This page covers a macro domain-containing protein, apparently from the bacterial genus Pricia, and a 68-residue minibinder modelled against it. Macro domains are best known for recognizing ADP-ribose and related molecules. The chain shown may be only one domain of a longer protein.

Target sequence: MAIVKENLWNEVDHPSLYVVTTNAFIKKNGDLVMGAGAAQQAVNGLPTIARECAKVITHGETYGFRIVRRPTDTHRGFGIFQVKRFWMEDADTKLIEISAGSLIAYAINHSGVSIRMNYPGIGNGKLSKEEVAPLIDELANYVTICYY

The site was made almost entirely of loops. Phe25, Lys27 and Lys28 lay on one stretch, Leu32 to Gly35 on the next, and Lys84 to Asp90 on a third, with Asn124 and Lys126 near one edge and His59 to Glu61 near another. Gln40 was its only helical residue. The surface was therefore mixed: greasy and aromatic at Phe25, Val33, Phe86, Trp87 and Met88, basic at the lysines and Arg85, acidic at Glu61, Glu89 and Asp90.

Starting binder: NNVDVDNLTEEEYKLLKKTYKIFVKIAKARGMYDPELIHKKFSDLIESTPPEGFPDLLKKAIEIYKQQ

Modelled complex:
């Protein structure tokens, strides 16, 4: 896989998994805060997805990569890649490392799944590409990482 | 009436981010170190404040912690 300048949401053959970076804060209404990036773009296409994301977050701290909708031969999967605990915080390089390791483990065990995600931690996460690049170097061997 | 934090403008988001940094400092100065509680209190404050009130959120935050 690679780091590429293209739209995250471009369609690829099944089975495929689309992954967005998120925080971990669940609003009073039961939805995960999605913010104003790739996660919000997912809400526009999948109106129930913020609630589905909240439901897969477990007790205690929810660090890592999580499947929200499983990829199948006929339907796209959806997952979350946590980069921060709270929507007002900058992205945390330790959380990115944890999430990258979790996603790598998934990818190794599911080699037939095409995986795409947005570039983590830049933009509202306030990290530079220089800070993030070493954290995702290995991940980019398994996942197509999209930026604009 | 209530603000949905997922519908903030970029300008509102930037203002709230500056406010949050100060909010955390005030909370810790008053002995609140539980990050989940700080996150909840800030989220509740935003959700109860119309966007025209955002410039005054720091004053409101200070008053909240004085009652602690």

The binder met this site with an N-terminal loop and two helices. In the loop, Asp4 and Asp6 formed salt bridges with target Lys27, while Val5 and Leu8 packed on Trp87. Helix 1 contributed Tyr13, Lys17 and Tyr20, which lay along Met88 and its neighbors. Helix 2 contributed His39, Phe42, Ser43 and Asp44, facing Phe25, Phe86, Met88, Glu89 and Lys28.

Structures and outcomes alike were computed, and none of this has been tested at the bench. Each candidate was compared with the incumbent, the best design up to that point.

## Candidate 1: Val5, Tyr13 and Lys17

With threonine in place of Val5, valine in place of Tyr13 and glutamate in place of Lys17, this binder was predicted to grip the target far worse, and the incumbent stayed. In the incumbent, Val5 packed on Val33 and Trp87, Tyr13 hydrogen-bonded to the backbone of Trp87, and Lys17 paired with Asp90. The candidate gave no binding pose that could be trusted, so its new contacts cannot be read. Glutamate would probably have repelled Asp90, but the three effects cannot be separated.

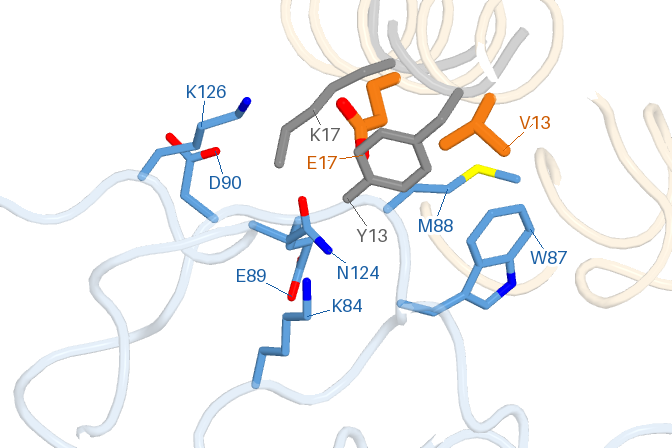
Glutamate in place of Lys17 and valine in place of Tyr13, with new side chains orange, old ones gray, and target residues including Trp87, Met88 and Asp90 blue. Here and below, any dashes link polar atoms that lie close in one sampled model; a bond that most other predictions lack is treated as absent in the text.

## Candidate 2: Val3, Glu10 and Lys14

Taken together, threonine in place of Val3, lysine in place of Glu10 and glutamate in place of Lys14 appeared to favor binding in the prediction, and this candidate became the incumbent. Val3 sat in the loop and the other two on helix 1. None had a steady target contact before or after. The one recorded gain was elsewhere, where Val5 now also packed on Lys27. The contacts do not explain the improvement.

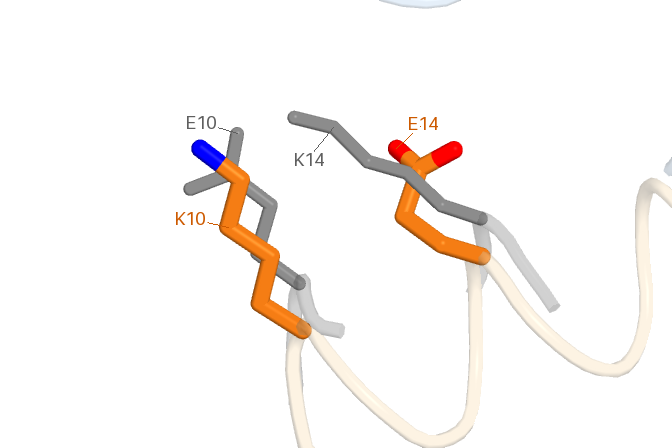
Glutamate in place of Lys14 and lysine in place of Glu10, with no target residue close enough to be drawn.

## Candidate 3: Ser43

With tyrosine in place of Ser43, the binder may well bind the target more avidly, according to the prediction, and it became the incumbent. Ser43, on helix 2, had packed only on Phe25. Tyr43 kept that contact, added Lys27, Lys28 and Trp87, and hydrogen-bonded to the backbone of Lys28. The larger aromatic side chain probably helped by covering more of this greasy, basic patch.

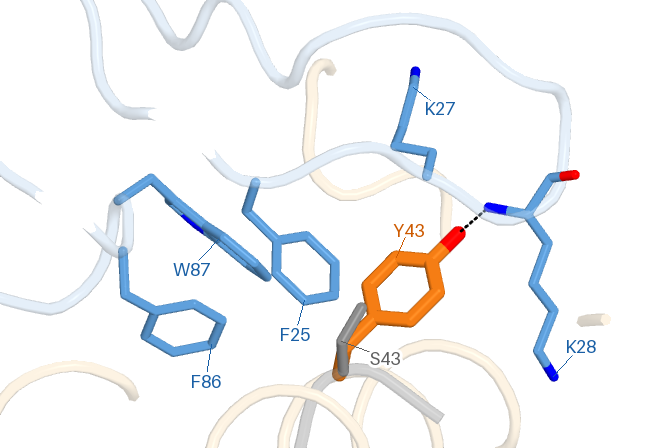
Tyrosine in place of Ser43, beside target Phe25, Lys27, Lys28, Phe86 and Trp87.

## Candidate 4: Val5, His39 and Lys40

Should the binder carry isoleucine in place of Val5, tyrosine in place of His39 and glutamine in place of Lys40, its affinity for the target is predicted to fall, so the incumbent stayed. Ile5 kept all of Val5's contacts. Tyr39 kept the hydrogen bond to Glu89 and added packing on Arg85 and Glu89, while residue 40 stayed at the fringe. Losses appeared elsewhere: Tyr13 and Ile46 came off Trp87. The local contacts do not show which replacement was responsible.

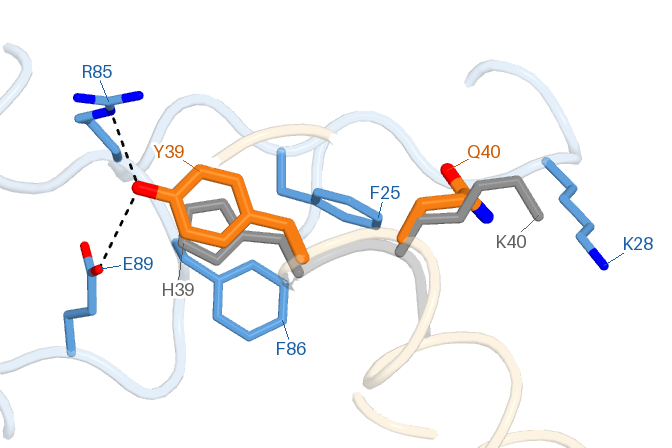
Tyrosine in place of His39 and glutamine in place of Lys40, near target Phe25, Lys28, Arg85, Phe86 and Glu89.

## Candidate 5: Asp6, Glu14 and Glu47

Think of glutamate in place of Asp6, glycine in place of Glu14 and phenylalanine in place of Glu47 as a severe predicted downgrade to binding; the incumbent stayed. Asp6 had paired with Lys27 and hydrogen-bonded to the backbone of Met34 and Gly35. Glu14 had paired with Lys126, and Glu47 with Lys28. No reliable pose emerged for the candidate. Two of the replacements removed an acid facing a lysine, which may have contributed, and the third kept the charge on a longer side chain.

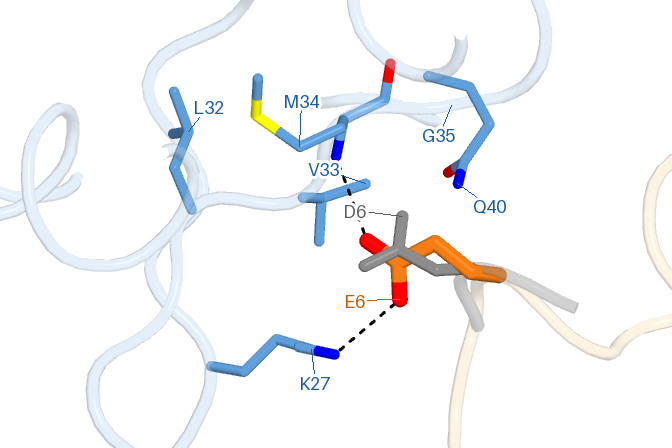
Glutamate in place of Asp6, near target Lys27, Leu32, Val33, Met34, Gly35 and Gln40.

## Candidate 6: Lys17

If we introduce arginine in place of Lys17, what we should see, by prediction, is steady binding; with no gain to carry forward, the incumbent stayed. On helix 1, Lys17 had formed a salt bridge with Asp90, packed on Met88 and hydrogen-bonded to the backbone of Asn124. Arg17 kept all three and reached the backbone of Met88 and Glu89 too, but it also came close to Lys126 as well as Lys84. The extra bonds and the added like-charge crowding plausibly offset each other.

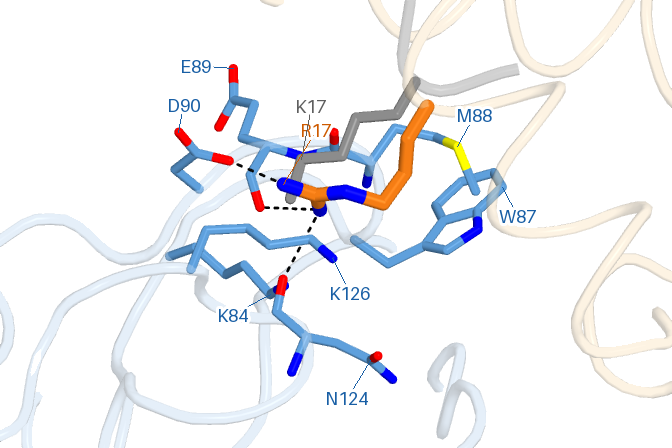
Arginine in place of Lys17, among target Lys84, Trp87, Met88, Glu89, Asp90, Asn124 and Lys126.

## Candidate 7: Leu8, Lys17 and Tyr20

With phenylalanine in place of Leu8, glutamate in place of Lys17 and glutamine in place of Tyr20, this binder was predicted to grip the target far worse, leaving the incumbent in place. Leu8 had only brushed Trp87. Lys17 had paired with Asp90, and Tyr20 had packed on Phe86, Met88 and Glu89 while hydrogen-bonding to Glu89. The candidate's pose was too uncertain to interpret. Reversing the charge opposite Asp90 and removing an aromatic ring both look unfavorable, though neither was isolated here.

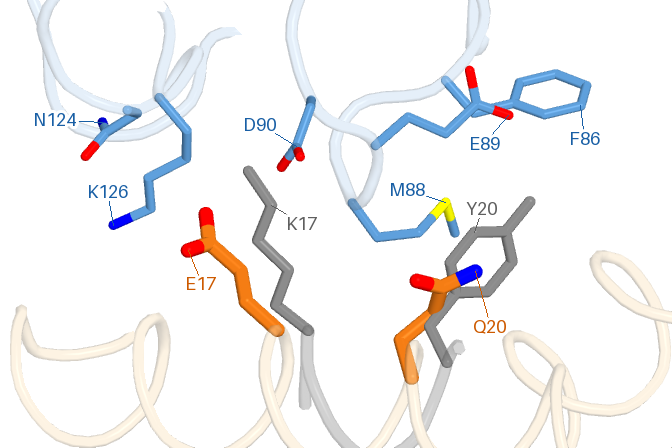
Glutamate in place of Lys17 and glutamine in place of Tyr20, near target Phe86, Met88, Glu89, Asp90, Asn124 and Lys126.

## Candidate 8: Leu8, Lys17 and Phe42

Taken together, phenylalanine in place of Leu8, arginine in place of Lys17 and methionine in place of Phe42 appeared to disfavor binding strongly in the prediction, and the incumbent stayed. Phe8 touched Trp87 as lightly as Leu8 had. Arg17 kept its salt bridge with Asp90. Met42, on helix 2, held Met88 but lost Phe86, and Tyr13 lost its packing on Met88 and Asn124. Since arginine at 17 had been near neutral alone, the fault more likely lay with the other two replacements or with the combination.

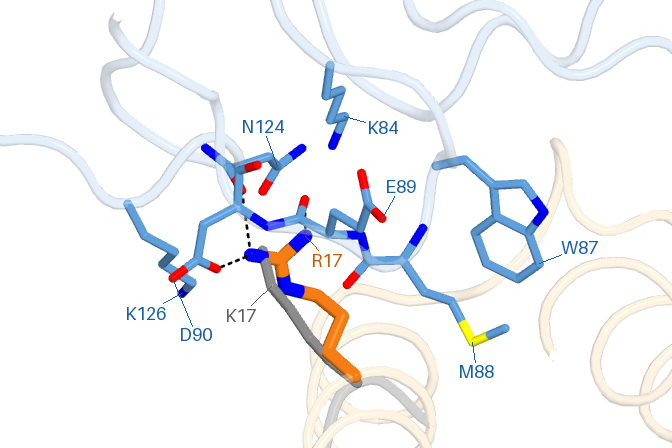
Arginine in place of Lys17, near target Lys84, Trp87, Met88, Glu89, Asp90, Asn124 and Lys126.

## Candidate 9: Val5, Asp6 and Ile46

With leucine in place of Val5, leucine in place of Asp6 and alanine in place of Ile46, the binder may well bind the target far less avidly, as modelled, and the incumbent stayed. Leu5 kept Trp87 but lost Lys27 and Val33. Leu6 packed on Met34 without the salt bridge or the backbone hydrogen bonds, and Ala46 no longer reached Trp87. Asp4 also lost its pairing with Lys27. An uncharged side chain at 6 cannot pair with that lysine, a likely part of the loss.

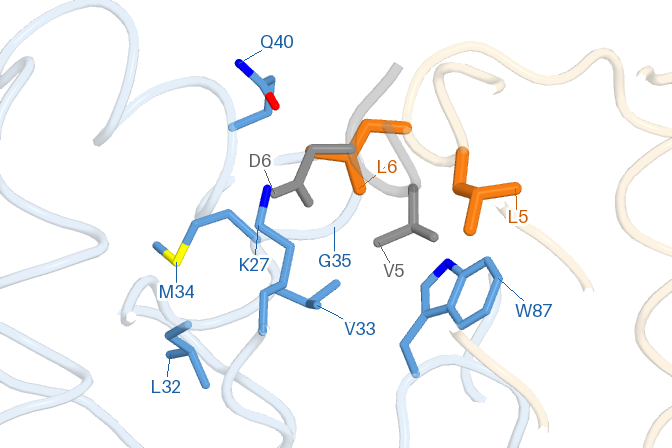
Leucine in place of both Asp6 and Val5, near target Lys27, Leu32, Val33, Met34, Gly35, Gln40 and Trp87.

## Candidate 10: Asp4, Asp6 and Glu14

Should the binder carry proline in place of Asp4, alanine in place of Asp6 and glutamine in place of Glu14, its affinity for the target is predicted to fall steeply. The incumbent stayed. All three original residues were acids paired with target lysines: Asp4 and Asp6 with Lys27, Glu14 with Lys126. None of the replacements carries a charge, so lost electrostatic attraction is a reasonable inference. The prediction did not settle on a dependable pose, and the shares of the loss remain unknown.

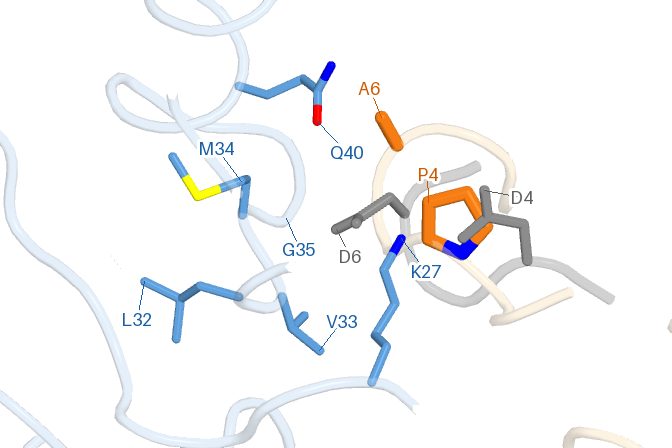
Alanine in place of Asp6 and proline in place of Asp4, laid onto the earlier design's pose near target Lys27, Leu32, Val33, Met34, Gly35 and Gln40.

## Candidate 11: Leu16

Think of tyrosine in place of Leu16 as a predicted downgrade to binding, one that left the incumbent standing. Leu16, on helix 1, packed on Met88, and so did Tyr16. The change showed next door, where Lys17 lost its packing on Asp90 but also moved out of close range of Lys84. The bulkier ring may have disturbed its neighbor, although the contacts explain the result only weakly.

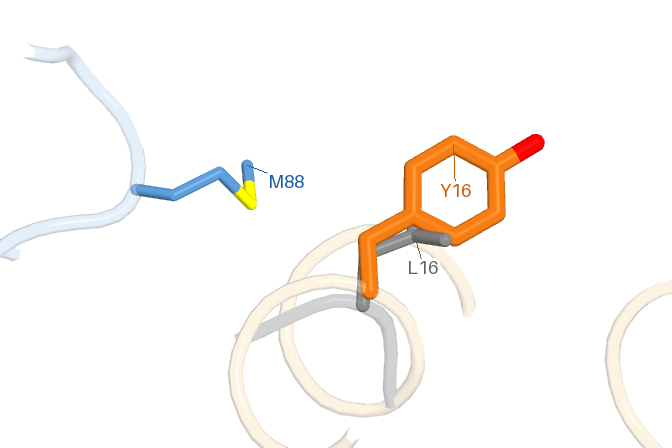
Tyrosine in place of Leu16, beside target Met88.

## Candidate 12: Leu8, Phe42 and Tyr43

If we introduce isoleucine in place of Leu8, asparagine in place of Phe42 and isoleucine in place of Tyr43, what we should see, by prediction, is much looser binding; the incumbent stayed. Phe42 had packed on Phe86 and Met88, and Tyr43 had covered Phe25, Lys27, Lys28 and Trp87. No well-defined pose was found for the candidate. Putting polar asparagine among greasy target residues was probably unhelpful, but its effect was not separated from the others.

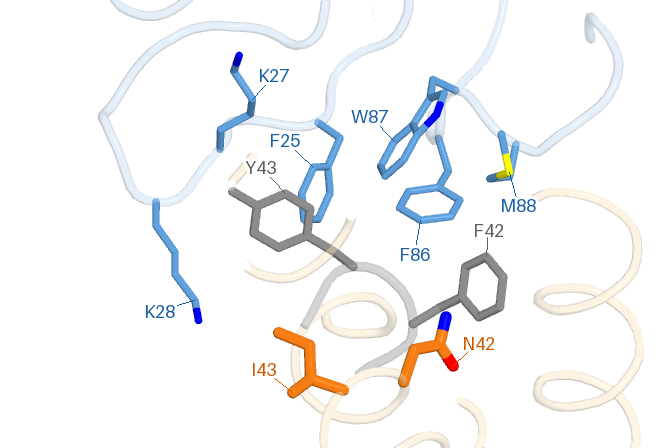
Isoleucine in place of Tyr43 and asparagine in place of Phe42, laid onto the earlier design's pose near target Phe25, Lys27, Lys28, Phe86, Trp87 and Met88.

## Candidate 13: Asp4, Val5 and Ile46

With leucine in place of Asp4, tyrosine in place of Val5 and tryptophan in place of Ile46, this binder was predicted to grip the target far worse, and the incumbent stayed. Asp4 had paired with Lys27, Val5 had packed on Lys27, Val33 and Trp87, and Ile46 had packed on Trp87. The modelled pose was not firm enough to show what replaced these contacts. Losing a charge and adding two bulky rings may have been hard to accommodate together.

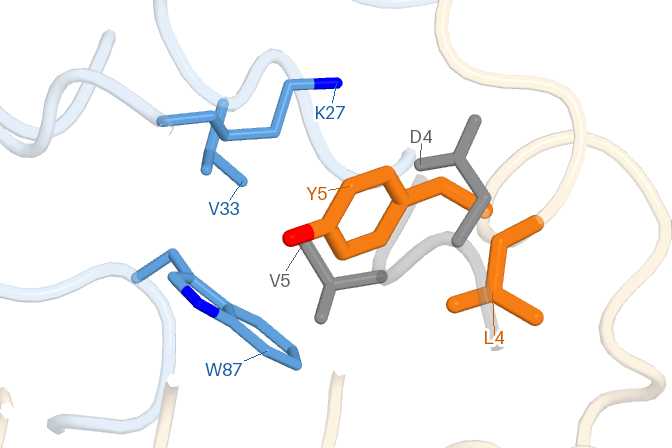
Tyrosine in place of Val5 and leucine in place of Asp4, near target Lys27, Val33 and Trp87.

## Candidate 14: Tyr20

Taken on its own, methionine in place of Tyr20 appeared to disfavor binding strongly in the prediction, so the incumbent stayed. Tyr20, on helix 1, had packed on Phe86, Met88 and Glu89 and hydrogen-bonded to Glu89. Met20 kept only Met88. Methionine is greasy but has neither a ring nor a hydroxyl, which probably accounts for much of the loss. His39 gained packing on Glu89 but came away from Phe25.

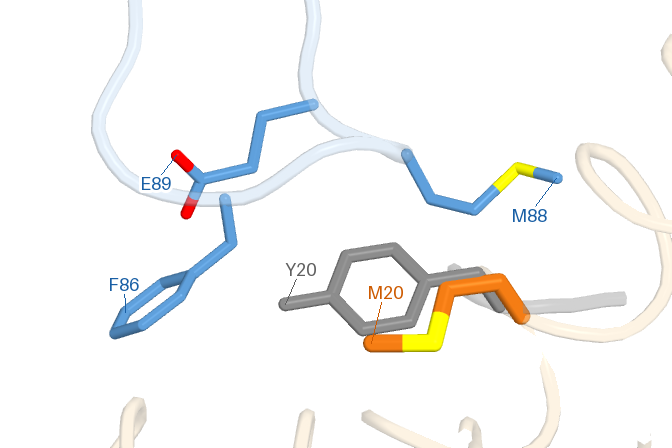
Methionine in place of Tyr20, near target Phe86, Met88 and Glu89.

## Candidate 15: Asp6

With glycine in place of Asp6, the binder may well bind the target far less avidly, the prediction suggested, and the incumbent stayed. The salt bridge with Lys27, the packing on Val33 and the hydrogen bonds to the backbone of Met34 and Gly35 all disappeared, leaving slight contact with Gly35 and Gln40. Glycine has no side chain to make them. A new hydrogen bond from Glu36 to target His59 evidently did not compensate.

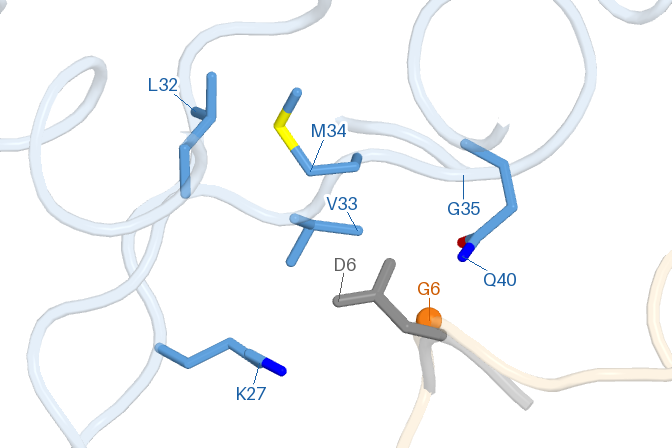
Glycine in place of Asp6, near target Lys27, Leu32, Val33, Met34, Gly35 and Gln40.

## Candidate 16: Pro35, Glu36 and His39

Should the binder carry methionine in place of Pro35, asparagine in place of Glu36 and tyrosine in place of His39, its affinity for the target is predicted to rise, and this candidate became the incumbent. Met35 only grazed Glu89. Asn36 removed a negative charge that had sat near target Glu61, plausibly easing repulsion. Tyr39 kept the hydrogen bond to Glu89 and the packing on Phe25 and Phe86, and added Arg85. The same tyrosine had been part of the weaker candidate 4, so it cannot be credited alone.

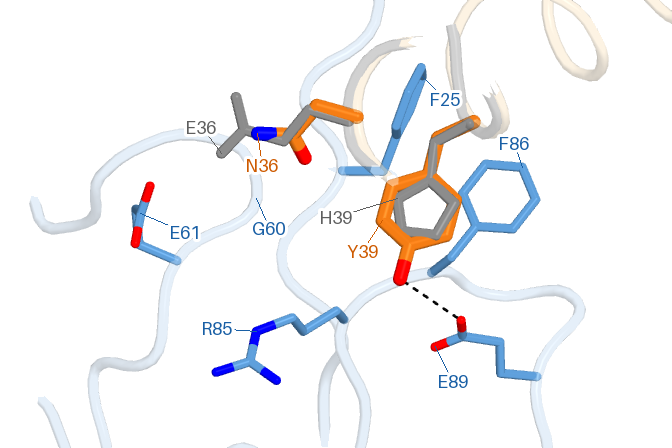
Tyrosine in place of His39 and asparagine in place of Glu36, near target Phe25, Gly60, Glu61, Arg85, Phe86 and Glu89.

## Candidate 17: Tyr43, Ile46 and Glu52

Think of threonine in place of Tyr43, valine in place of Ile46 and glycine in place of Glu52 as a predicted upgrade to binding; this candidate became the incumbent. Thr43 gave up Lys27 and Lys28 but kept Phe25 and Trp87, and hydrogen-bonded to Trp87. Val46 still packed on Trp87, and residue 52 touched nothing steadily in either design. Leu8 and Phe42 both gained packing on Trp87. The smaller side chains may have allowed closer packing there, but no single replacement was isolated.

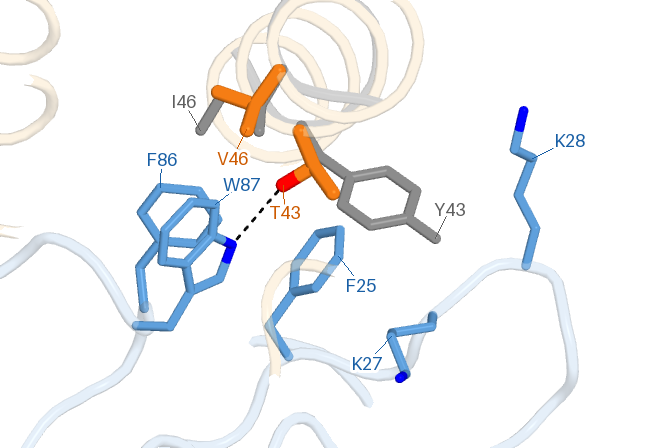
Threonine in place of Tyr43 and valine in place of Ile46, near target Phe25, Lys27, Lys28, Phe86 and Trp87.

## Candidate 18: Val5

If we introduce leucine in place of Val5, what we should see, by prediction, is looser binding, and the incumbent stayed. Leu5 held Val33 and Trp87 and even added Lys27. Around it, however, Asp4 lost its salt bridge with Lys27, Asp6 lost Val33 and Leu8 lost Trp87. The longer side chain probably displaced its neighbors in the loop.

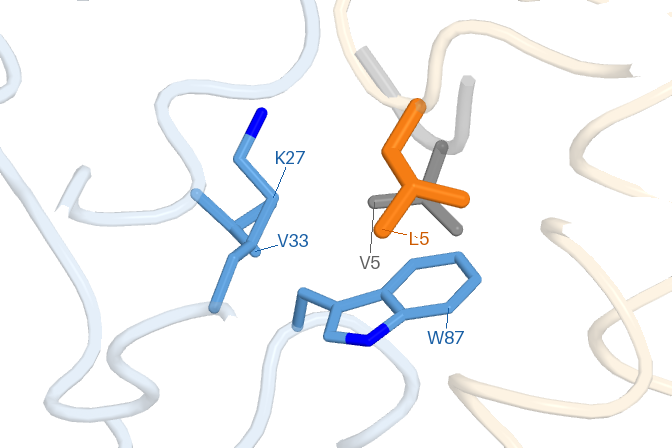
Leucine in place of Val5, near target Lys27, Val33 and Trp87.

## The overall best design

Candidate 17 was the best overall, and was predicted to bind far better than the starting design. Its modelled interface was confident.

Final binder: NNTDVDNLTKEEYELLKKTYKIFVKIAKARGMYDMNLIYKKFTDLVESTPPGGFPDLLKKAIEIYKQQ

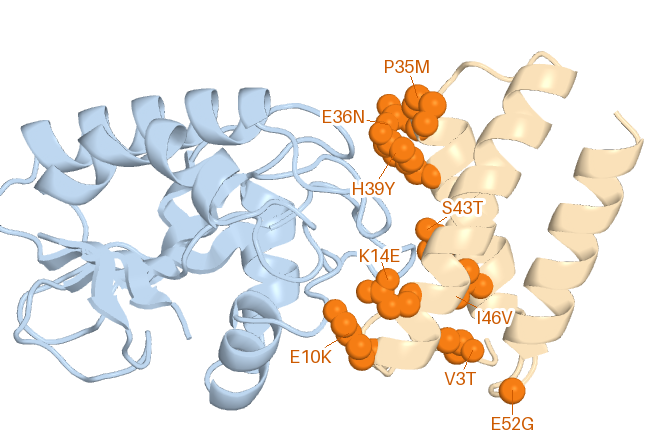
The whole final complex, with the target pale blue, the binder pale orange, and the side chains that differ from the start shown as orange spheres.

## What this target wants from a binder

The predictions favor an acidic N-terminal loop against Lys27. Asp6 has the clearest support, since glycine alone was costly there and every other replacement at 6 came in a much weaker candidate. Asp4 probably matters for the same reason, but was changed only in combinations. Between them, compact Val5 is favored over leucine.

On helix 1, position 20 wants tyrosine, which combines a ring for Phe86 and Met88 with a hydrogen bond to Glu89. Position 17 wants a positive charge facing Asp90: arginine served about as well as lysine, while glutamate appeared only in much weaker combinations. Leu16 is favored over tyrosine. Tyr13 and Glu14, which meet Trp87 and Lys126, look worth keeping, with less certainty.

On helix 2, Phe42 suits the greasy patch of Phe86, Trp87 and Met88, though its replacements were never tested alone. Position 43 accepted tyrosine and, later, threonine in a combination. Tyrosine at 39 and valine at 46 are compatible with the best design, but neither was isolated.

What the predictions advise against is stripping acids from beside the target's lysines, placing an acid opposite Asp90, and assuming that a larger greasy side chain will help. Tyr43 improved on serine, yet bulkier residues at 5 and 16 weakened predicted binding even where direct contacts survived.